Substitutions in a minibinder designed against a Clostridiaceae endonuclease-like protein

The target is a PD-(D/E)XK endonuclease-like domain-containing protein from a Clostridiaceae bacterium. Its site combines a strand with nearby loop and helix residues, and the binder is a 75-residue miniprotein.

Target sequence: MYLITASLLNSWRYLLESEYGNIKDFEKVLARVPTPTTKAIETGFAFEKWCEQNFEETKGGIFQMTAKKVVGNYLLYGRMDCVKAGVIYDYKYTKKYEPGKFLENAQTAMYLELLPEAKKVSYIITDKKDFSNLYREDYTREEIQPIMQTVNQFIAWINRNGYSMEKWVAM

Starting binder: MRPTVTLVVRYHRRGDRVYAVAEPDDPRLSNRHQAIALLSRDPDDPADRAKVERGLEELKAELEAAGYRVRVVFE

In silico complex, binder last:
Amino acid sequence: MYLITASLLNSWRYLLESEYGNIKDFEKVLARVPTPTTKAIETGFAFEKWCEQNFEETKGGIFQMTAKKVVGNYLLYGRMDCVKAGVIYDYKYTKKYEPGKFLENAQTAMYLELLPEAKKVSYIITDKKDFSNLYREDYTREEIQPIMQTVNQFIAWINRNGYSMEKWVAM
Amino acid sequence: MRPTVTLVVRYHRRGDRVYAVAEPDDPRLSNRHQAIALLSRDPDDPADRAKVERGLEELKAELEAAGYRVRVVFE
Repeated sequence: MYLITASLLNSWRYLLESEYGNIKDFEKVLARVPTPTTKAIETGFAFEKWCEQNFEETKGGIFQMTAKKVVGNYLLYGRMDCVKAGVIYDYKYTKKYEPGKFLENAQTAMYLELLPEAKKVSYIITDKKDFSNLYREDYTREEIQPIMQTVNQFIAWINRNGYSMEKWVAM
Repeated sequence: MRPTVTLVVRYHRRGDRVYAVAEPDDPRLSNRHQAIALLSRDPDDPADRAKVERGLEELKAELEAAGYRVRVVFE
């Protein structure tokens, strides 16, 4: 049974769709080579913490909710920043707000698959390091292509190119 | 008397999709709490217009609960 995460799928899509995609970098992801922490990653963690303490709409929610789901030979896994009242919230830091950018992230479909009672995913986005400017992007379940379409495309690509998922075996 | 805020709806193109983003025109309300995205290739499609209208109704309800009267303007 193979572990599938949004981060893995995002790395694969970056390889295919970005002009900066590099097969050697993706091979490191498949081999599960650790990635160093960056300042942008640190700012993102600080924003998540700030939202847990200060963002009124999500106060009283369930923070850092993990979920797993077995689909065929795959273990889908994710950690949701906050769940409240049928809404999955995800806190994002970006240097420049670009409407719709985070929908390209496989996590939207992953979260909706992992939490079938959820009605929507809400991205809470800041483009300021002091978190003084917030945007909200809401995506309903009906707007989002099922994650298994992406997973099946990914596995077909892995097999076609002769790669192994041996580092991603779960159980 | 409740103060009035105008939500200005602007459309942004990203790849082959268009997103509607609603922003209050009042600097006291900054962008920190309000933005709406429409996932569509055609903002004039009736289904996409309904999605924008639904998102606007939710945002209006939030602002009304916070004590504002809300007007909507499309750019």

The target's strand runs from Leu134 to Tyr139, and a neighboring loop spans Tyr97 to Gly100. Nothing here was measured in the laboratory: all structures and outcomes are computational predictions. Each trial is compared with the reference, the best design up to that point, beginning with the starting binder.

Trial 1 puts isoleucine in place of the binder's His12, leucine in place of Ala37 and histidine in place of Lys51. The original residues touch target Pro99, Glu137 and Glu143, respectively, the last through a salt bridge. The calculation disfavors the variant and cannot place it reliably. Losing the lysine's charge may matter, but the three effects cannot be separated.

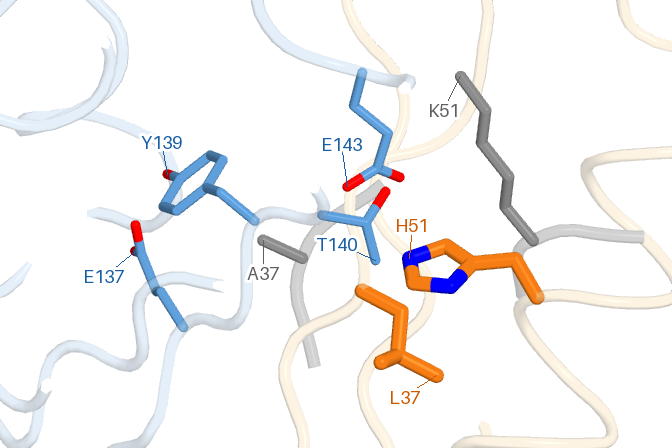
Leucine at 37 and histidine at 51 near target Glu137, Tyr139 and Glu143, with old side chains gray, new ones orange and target residues blue. The close-ups each come from a single predicted structure, whose polar contacts are dashed; the text counts only contacts that most of the models share.

Trial 2 has glutamate in place of Ala35, which lies on the binder's third strand against target Tyr135. It scores far below the reference, with no dependable binding mode. A long acidic side chain probably fits poorly so close to the target's strand, which already carries Glu137 and Asp138.

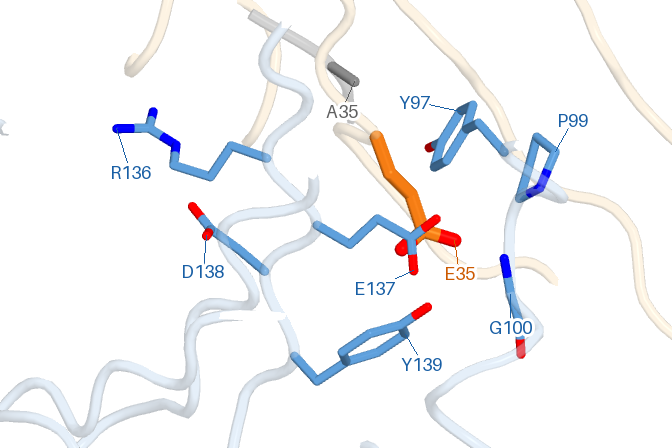
Glutamate at 35, laid onto the reference pose, with target Pro99 and Arg136 to Tyr139.

Trial 3 combines methionine in place of Val21, isoleucine in place of Arg32 and aspartate in place of Glu62. The valine rests on target Pro99, the arginine on Leu134, and the glutamate pairs with Arg136 while lying near Glu57. The modelled interaction gets weaker and its geometry uncertain. Possibly methionine crowds the proline, or the shorter acid misses its partner.

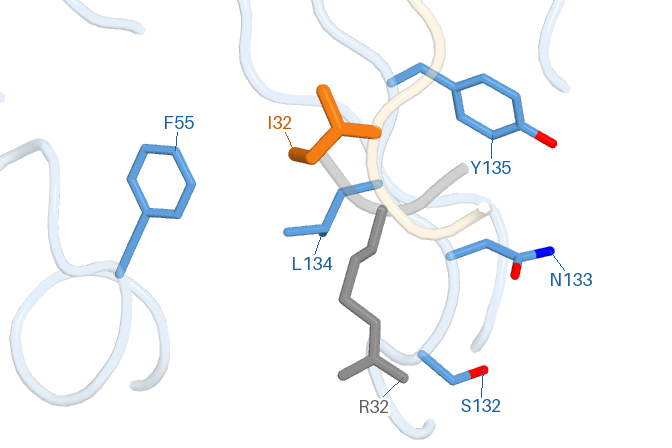
Isoleucine at 32 with target Phe55 and Ser132 to Tyr135.

In trial 4, leucine stands in place of Ala66, a binder helix residue with no consistent target contact. The variant scores below the reference and lacks a trustworthy pose. The contacts offer no explanation.

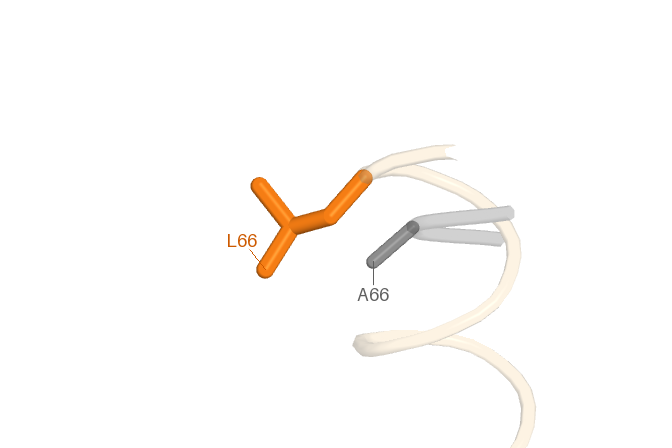
Leucine at 66, with no target residue close enough to draw.

Trial 5 places aspartate in place of binder Ala37, which leans on target Glu137. This is disfavored by the calculation, and the binder's position becomes unclear. Repulsion between the two acids is a plausible cause.

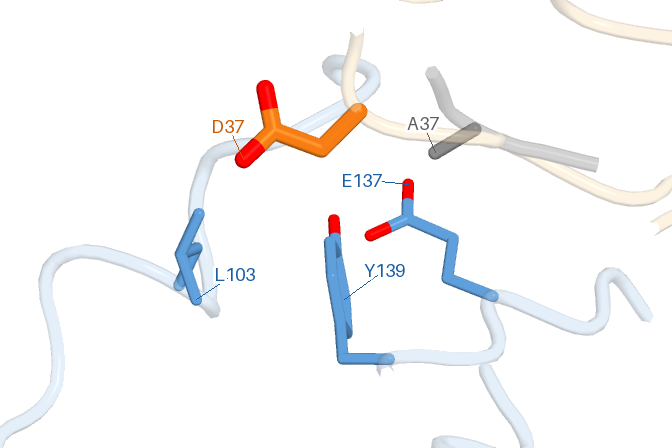
Aspartate at 37, laid onto the reference pose, with target Leu103, Glu137 and Tyr139.

Trial 6 has glutamate in place of His12, asparagine in place of Ser30 and arginine in place of Lys51. These positions respectively contact target Pro99, graze Ser132 and Asn133, and pair with Glu143. The modelled interaction gets much weaker, and no convincing complex forms. An acid beside Pro99, near the target's Glu98, is one suspect, though it is not tested alone.

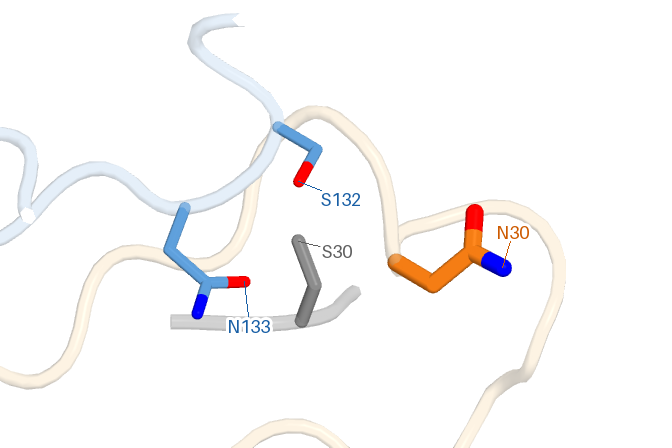
Asparagine at 30 beside target Ser132 and Asn133.

Trial 7 uses lysine in place of Ser30, the binder loop residue that brushes target Ser132 and Asn133. It scores below the reference, without a settled pose. This loop position may accommodate a long, charged side chain poorly.

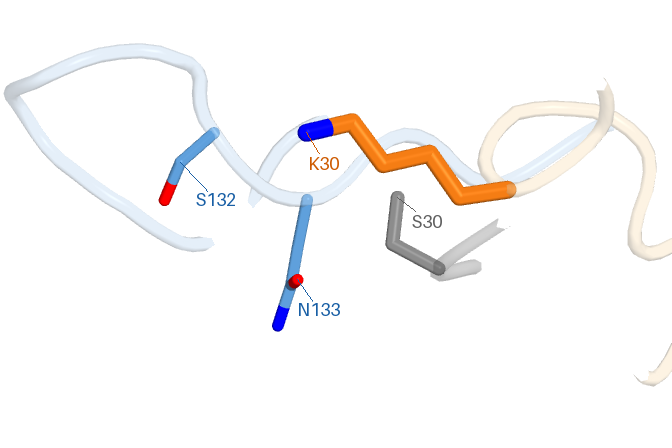
Lysine at 30 beside target Ser132 and Asn133.

Trial 8 brings tryptophan in place of Tyr19, glutamine in place of His33 and leucine in place of Ala37. In the reference, the tyrosine covers target Pro99 and Gly100, the histidine meets Phe55 and the alanine meets Glu137. The calculation favors the variant, which becomes the reference.

The binder shifts on the target. Trp19 lies against Gly100 and Leu103 and hydrogen-bonds to Tyr139, whose ring also contacts Leu37. Gln33 rests on Tyr135 and makes backbone hydrogen bonds with Leu134 and Arg136, while binder Asn31 bonds to the backbones of Ser132 and Leu134. The gain probably reflects strand pairing together with nonpolar packing around Tyr139. Leu37 also appears in trial 1, so it is no guarantee of improvement.

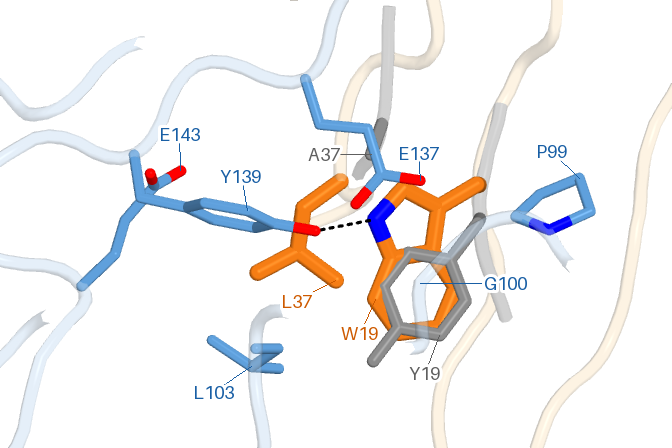
Tryptophan at 19 and leucine at 37 with target Pro99, Gly100, Leu103 and Tyr139.

Trial 9 has tyrosine in place of Arg14, histidine in place of Asn31 and glutamate in place of Arg32. Arg14 forms a salt bridge with target Glu98 and lies over Gly100 and Lys101; Asn31 bonds to Ser132 and Leu134; Arg32 only skims Leu134. The variant scores far below the reference and cannot be positioned with confidence. Tyrosine cannot supply the salt bridge, a likely contributor.

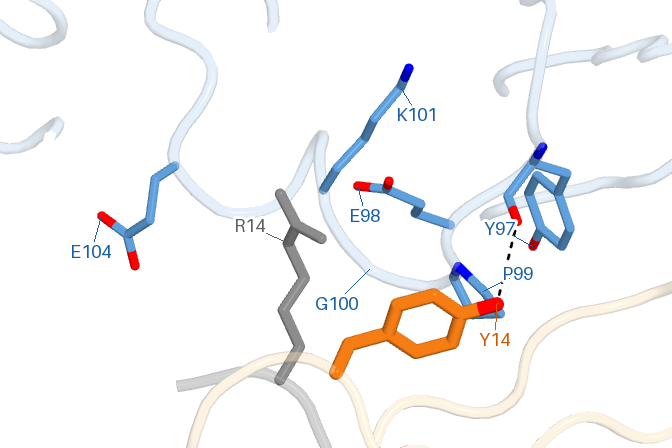
Tyrosine at 14 with target Tyr97 to Lys101 and Glu104.

Trial 10 introduces alanine in place of Ser30, arginine in place of Gln34 and glycine in place of Ala35. The serine now has no regular contact, the glutamine grazes target Arg136 and Asp138, and the alanine's backbone bonds to Arg136. The modelled interaction gets much stronger, and all three substitutions are carried forward.

Ala30 contacts Asn133 and bonds to the backbone of Leu134, as Asn31 loses its bonds to Ser132 and Leu134. Gly35 keeps the backbone bond, and Arg34 lies against Arg136 despite their like charges. Binder Trp19 now packs against Tyr139, and Val21 against Tyr97 and Tyr135, although Glu58 loses a salt bridge with target Lys120. Removing the methyl group at 35 may let the surfaces settle closer, consistent with trial 2, but no variant isolates this.

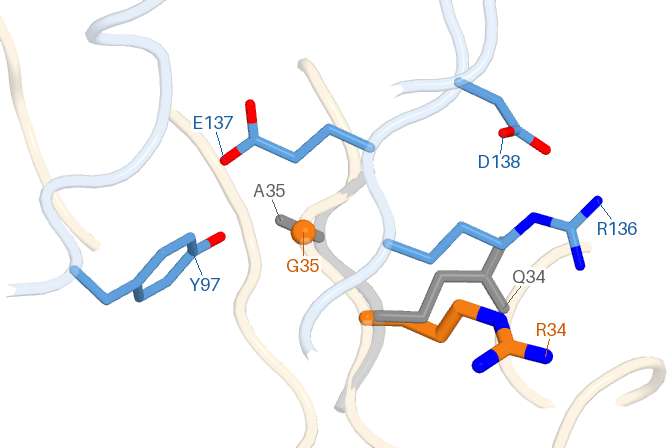
Glycine at 35 and arginine at 34 with target Tyr97 and Arg136 to Asp138.

Trial 11 puts isoleucine in place of Val21, valine in place of Glu23 and lysine in place of Glu62. Val21 sits among target Tyr97, Pro99 and Tyr135, Glu23 lies on Tyr135, and Glu62 has no lasting contact. The combination is strongly disfavored by the calculation, leaving the pose undetermined. As with methionine earlier, a larger residue at 21 may not fit, though neither is tested alone.

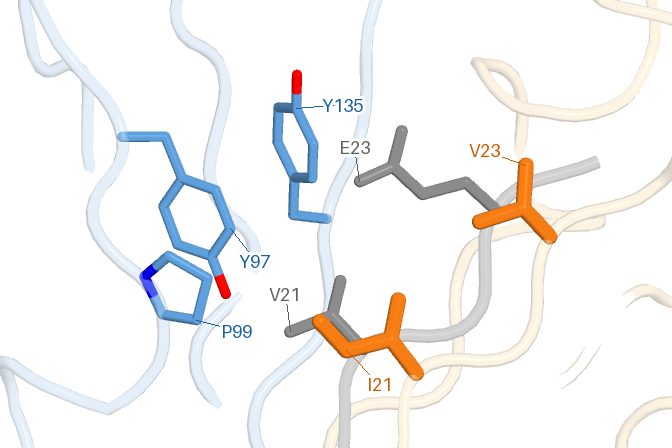
Isoleucine at 21 and valine at 23 with target Tyr97, Pro99 and Tyr135.

Trial 12 has histidine in place of Arg32, a binder loop residue in marginal contact with target Leu134. It scores above the reference and replaces it. The histidine touches Leu134 just as lightly, so the contacts do not account for the gain.

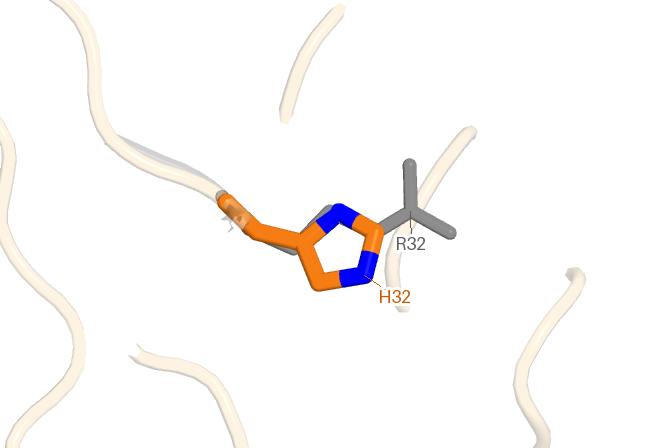
Histidine at 32, with no target residue near enough to show.

Trial 13 combines tryptophan in place of His12, histidine in place of Arg14 and tyrosine in place of His32. His12 rests on target Pro99, Arg14 pairs with Glu98 and Glu104, and His32 brushes Leu134. The modelled interaction gets far weaker, with no reliable arrangement of the chains. A short, mostly neutral histidine is unlikely to maintain the arginine's salt bridges, and the bulkier rings may add crowding.

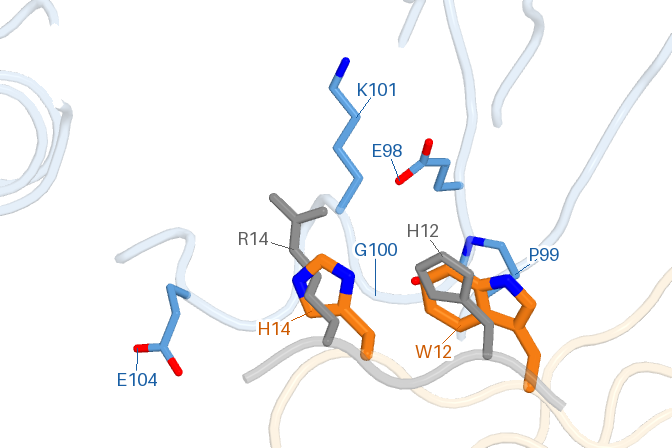
Histidine at 14 and tryptophan at 12 with target Glu98 to Lys101 and Glu104.

In trial 14, threonine stands in place of Arg10, on the binder's first strand and without steady target contact. The variant scores about level with the reference, which is retained. Threonine also stays clear of the target, presumably explaining the tolerance.

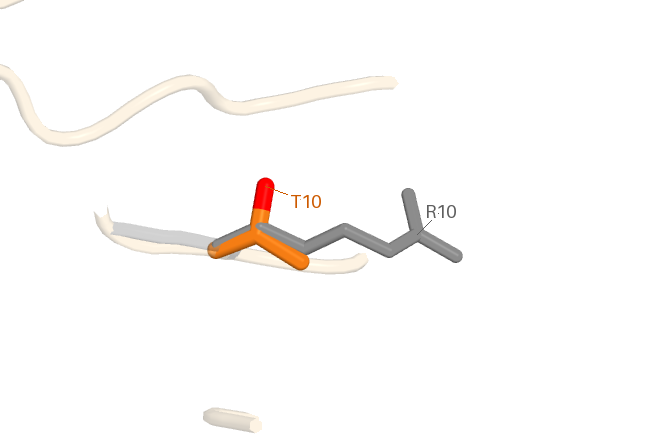
Threonine at 10, with no target residue in drawing range.

Trial 15 uses glutamate in place of Asp44, in a binder loop that makes no regular contact at this position. The modelled interaction is essentially unchanged, and the reference stays. The longer acid keeps the charge and finds no partner on the target.

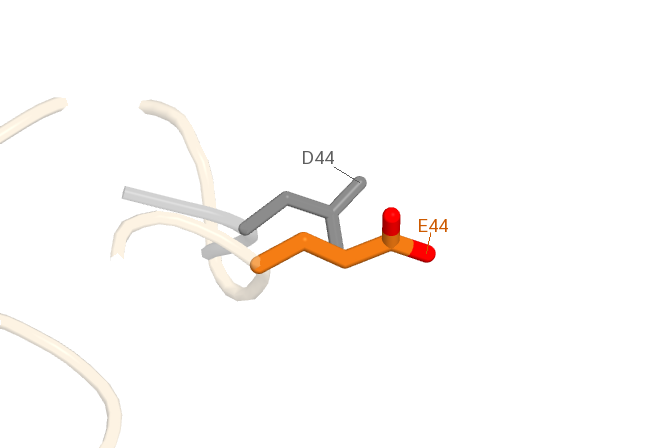
Glutamate at 44, with no target residue close enough to appear.

Trial 16 has lysine in place of Arg17, aspartate in place of His32 and tyrosine in place of Leu39. The outgoing residues lightly touch target Leu103, Leu134 and Glu143, respectively. It scores far below the reference. Lys17 packs against Leu103, Asp32 still grazes Leu134, and Tyr39 makes no consistent contact. Binder Asn31 and Gln33 gain hydrogen bonds to Leu134 and Tyr135, but Gln33 loses its backbone bond with Leu134, suggesting disturbed strand pairing.

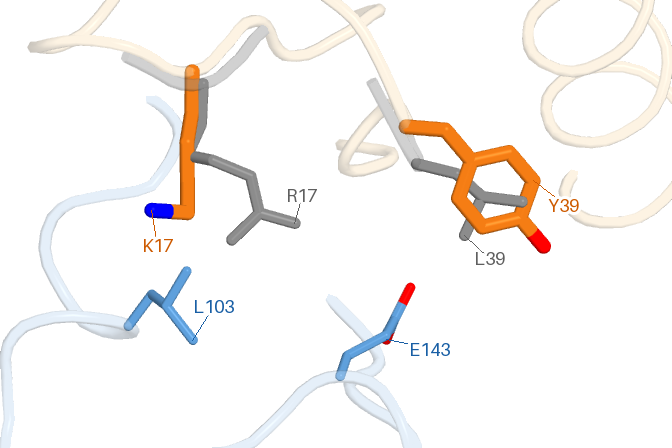
Lysine at 17 and tyrosine at 39 with target Leu103 and Glu143.

Trial 17 puts tyrosine in place of Trp19, lysine in place of Arg34 and alanine in place of Leu37. Trp19 spans target Pro99, Gly100, Leu103 and Tyr139, Arg34 lies on Arg136, and Leu37 on Tyr139. The calculation strongly disfavors the variant. Tyr19 reaches only Pro99 and Gly100, and Ala37 returns to Glu137. The binder shifts, so that Lys34 and Ala37 take over backbone bonds with Leu134 and Arg136, while Ala30 loses its contacts. Binder Arg17 and Leu39 pack against Leu103, and Leu39 against Tyr139, apparently without compensating. The larger residues at 19 and 37 probably help set the strand alignment.

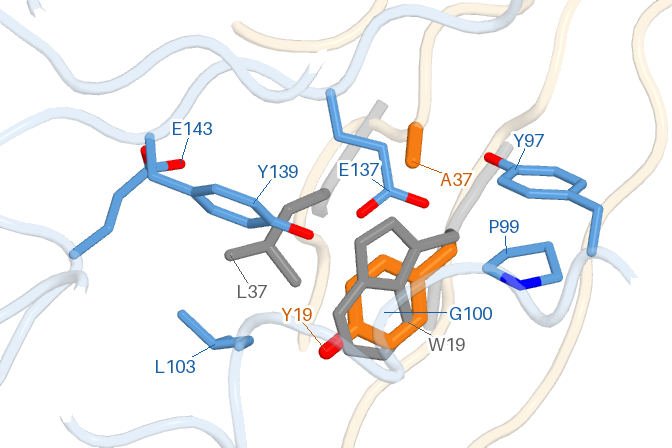
Tyrosine at 19 and alanine at 37 with target Pro99, Gly100, Leu103, Glu137 and Tyr139.

The best design overall comes from trial 12 and carries Trp19, Ala30, His32, Gln33, Arg34, Gly35 and Leu37. It scores far above the starting binder, and its interface is predicted with confidence.

Final binder: MRPTVTLVVRYHRRGDRVWAVAEPDDPRLANHQRGILLLSRDPDDPADRAKVERGLEELKAELEAAGYRVRVVFE

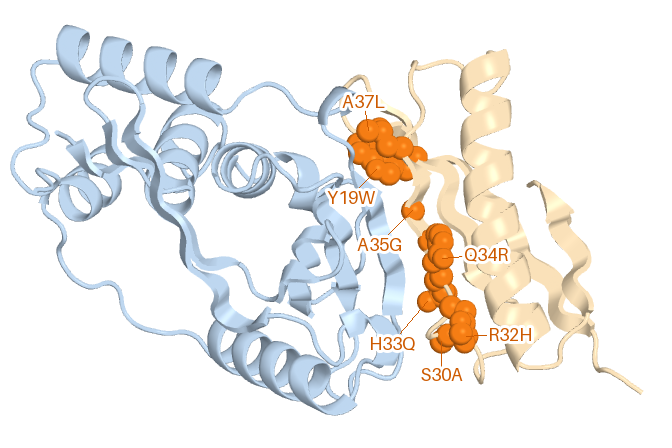
The final complex, with the target pale blue, the binder pale orange and side chains that differ from the start as orange spheres.

For this target, the predictions favor a binder that pairs its backbone with Leu134 and Arg136, here through Ala30, Gln33 and Gly35, with small residues at 30 and 35. They favor tryptophan at 19 and leucine at 37 around target Tyr139, and a compact valine at 21 among Tyr97, Pro99 and Tyr135. The best design also keeps His12 on Pro99, Glu23 hydrogen-bonded to Tyr135, and positive charges at 14 and 51 facing target Glu98, Glu104 and Glu143. Histidine is preferred to arginine at 32, while positions 10 and 44 tolerate the changes tried. Single substitutions in the starting design argue against acids at 35 or 37, lysine at 30 and leucine at 66. With less certainty, because they come in combinations, the predictions also discourage replacing Arg14, enlarging Val21 or shrinking the residues at 19 and 37.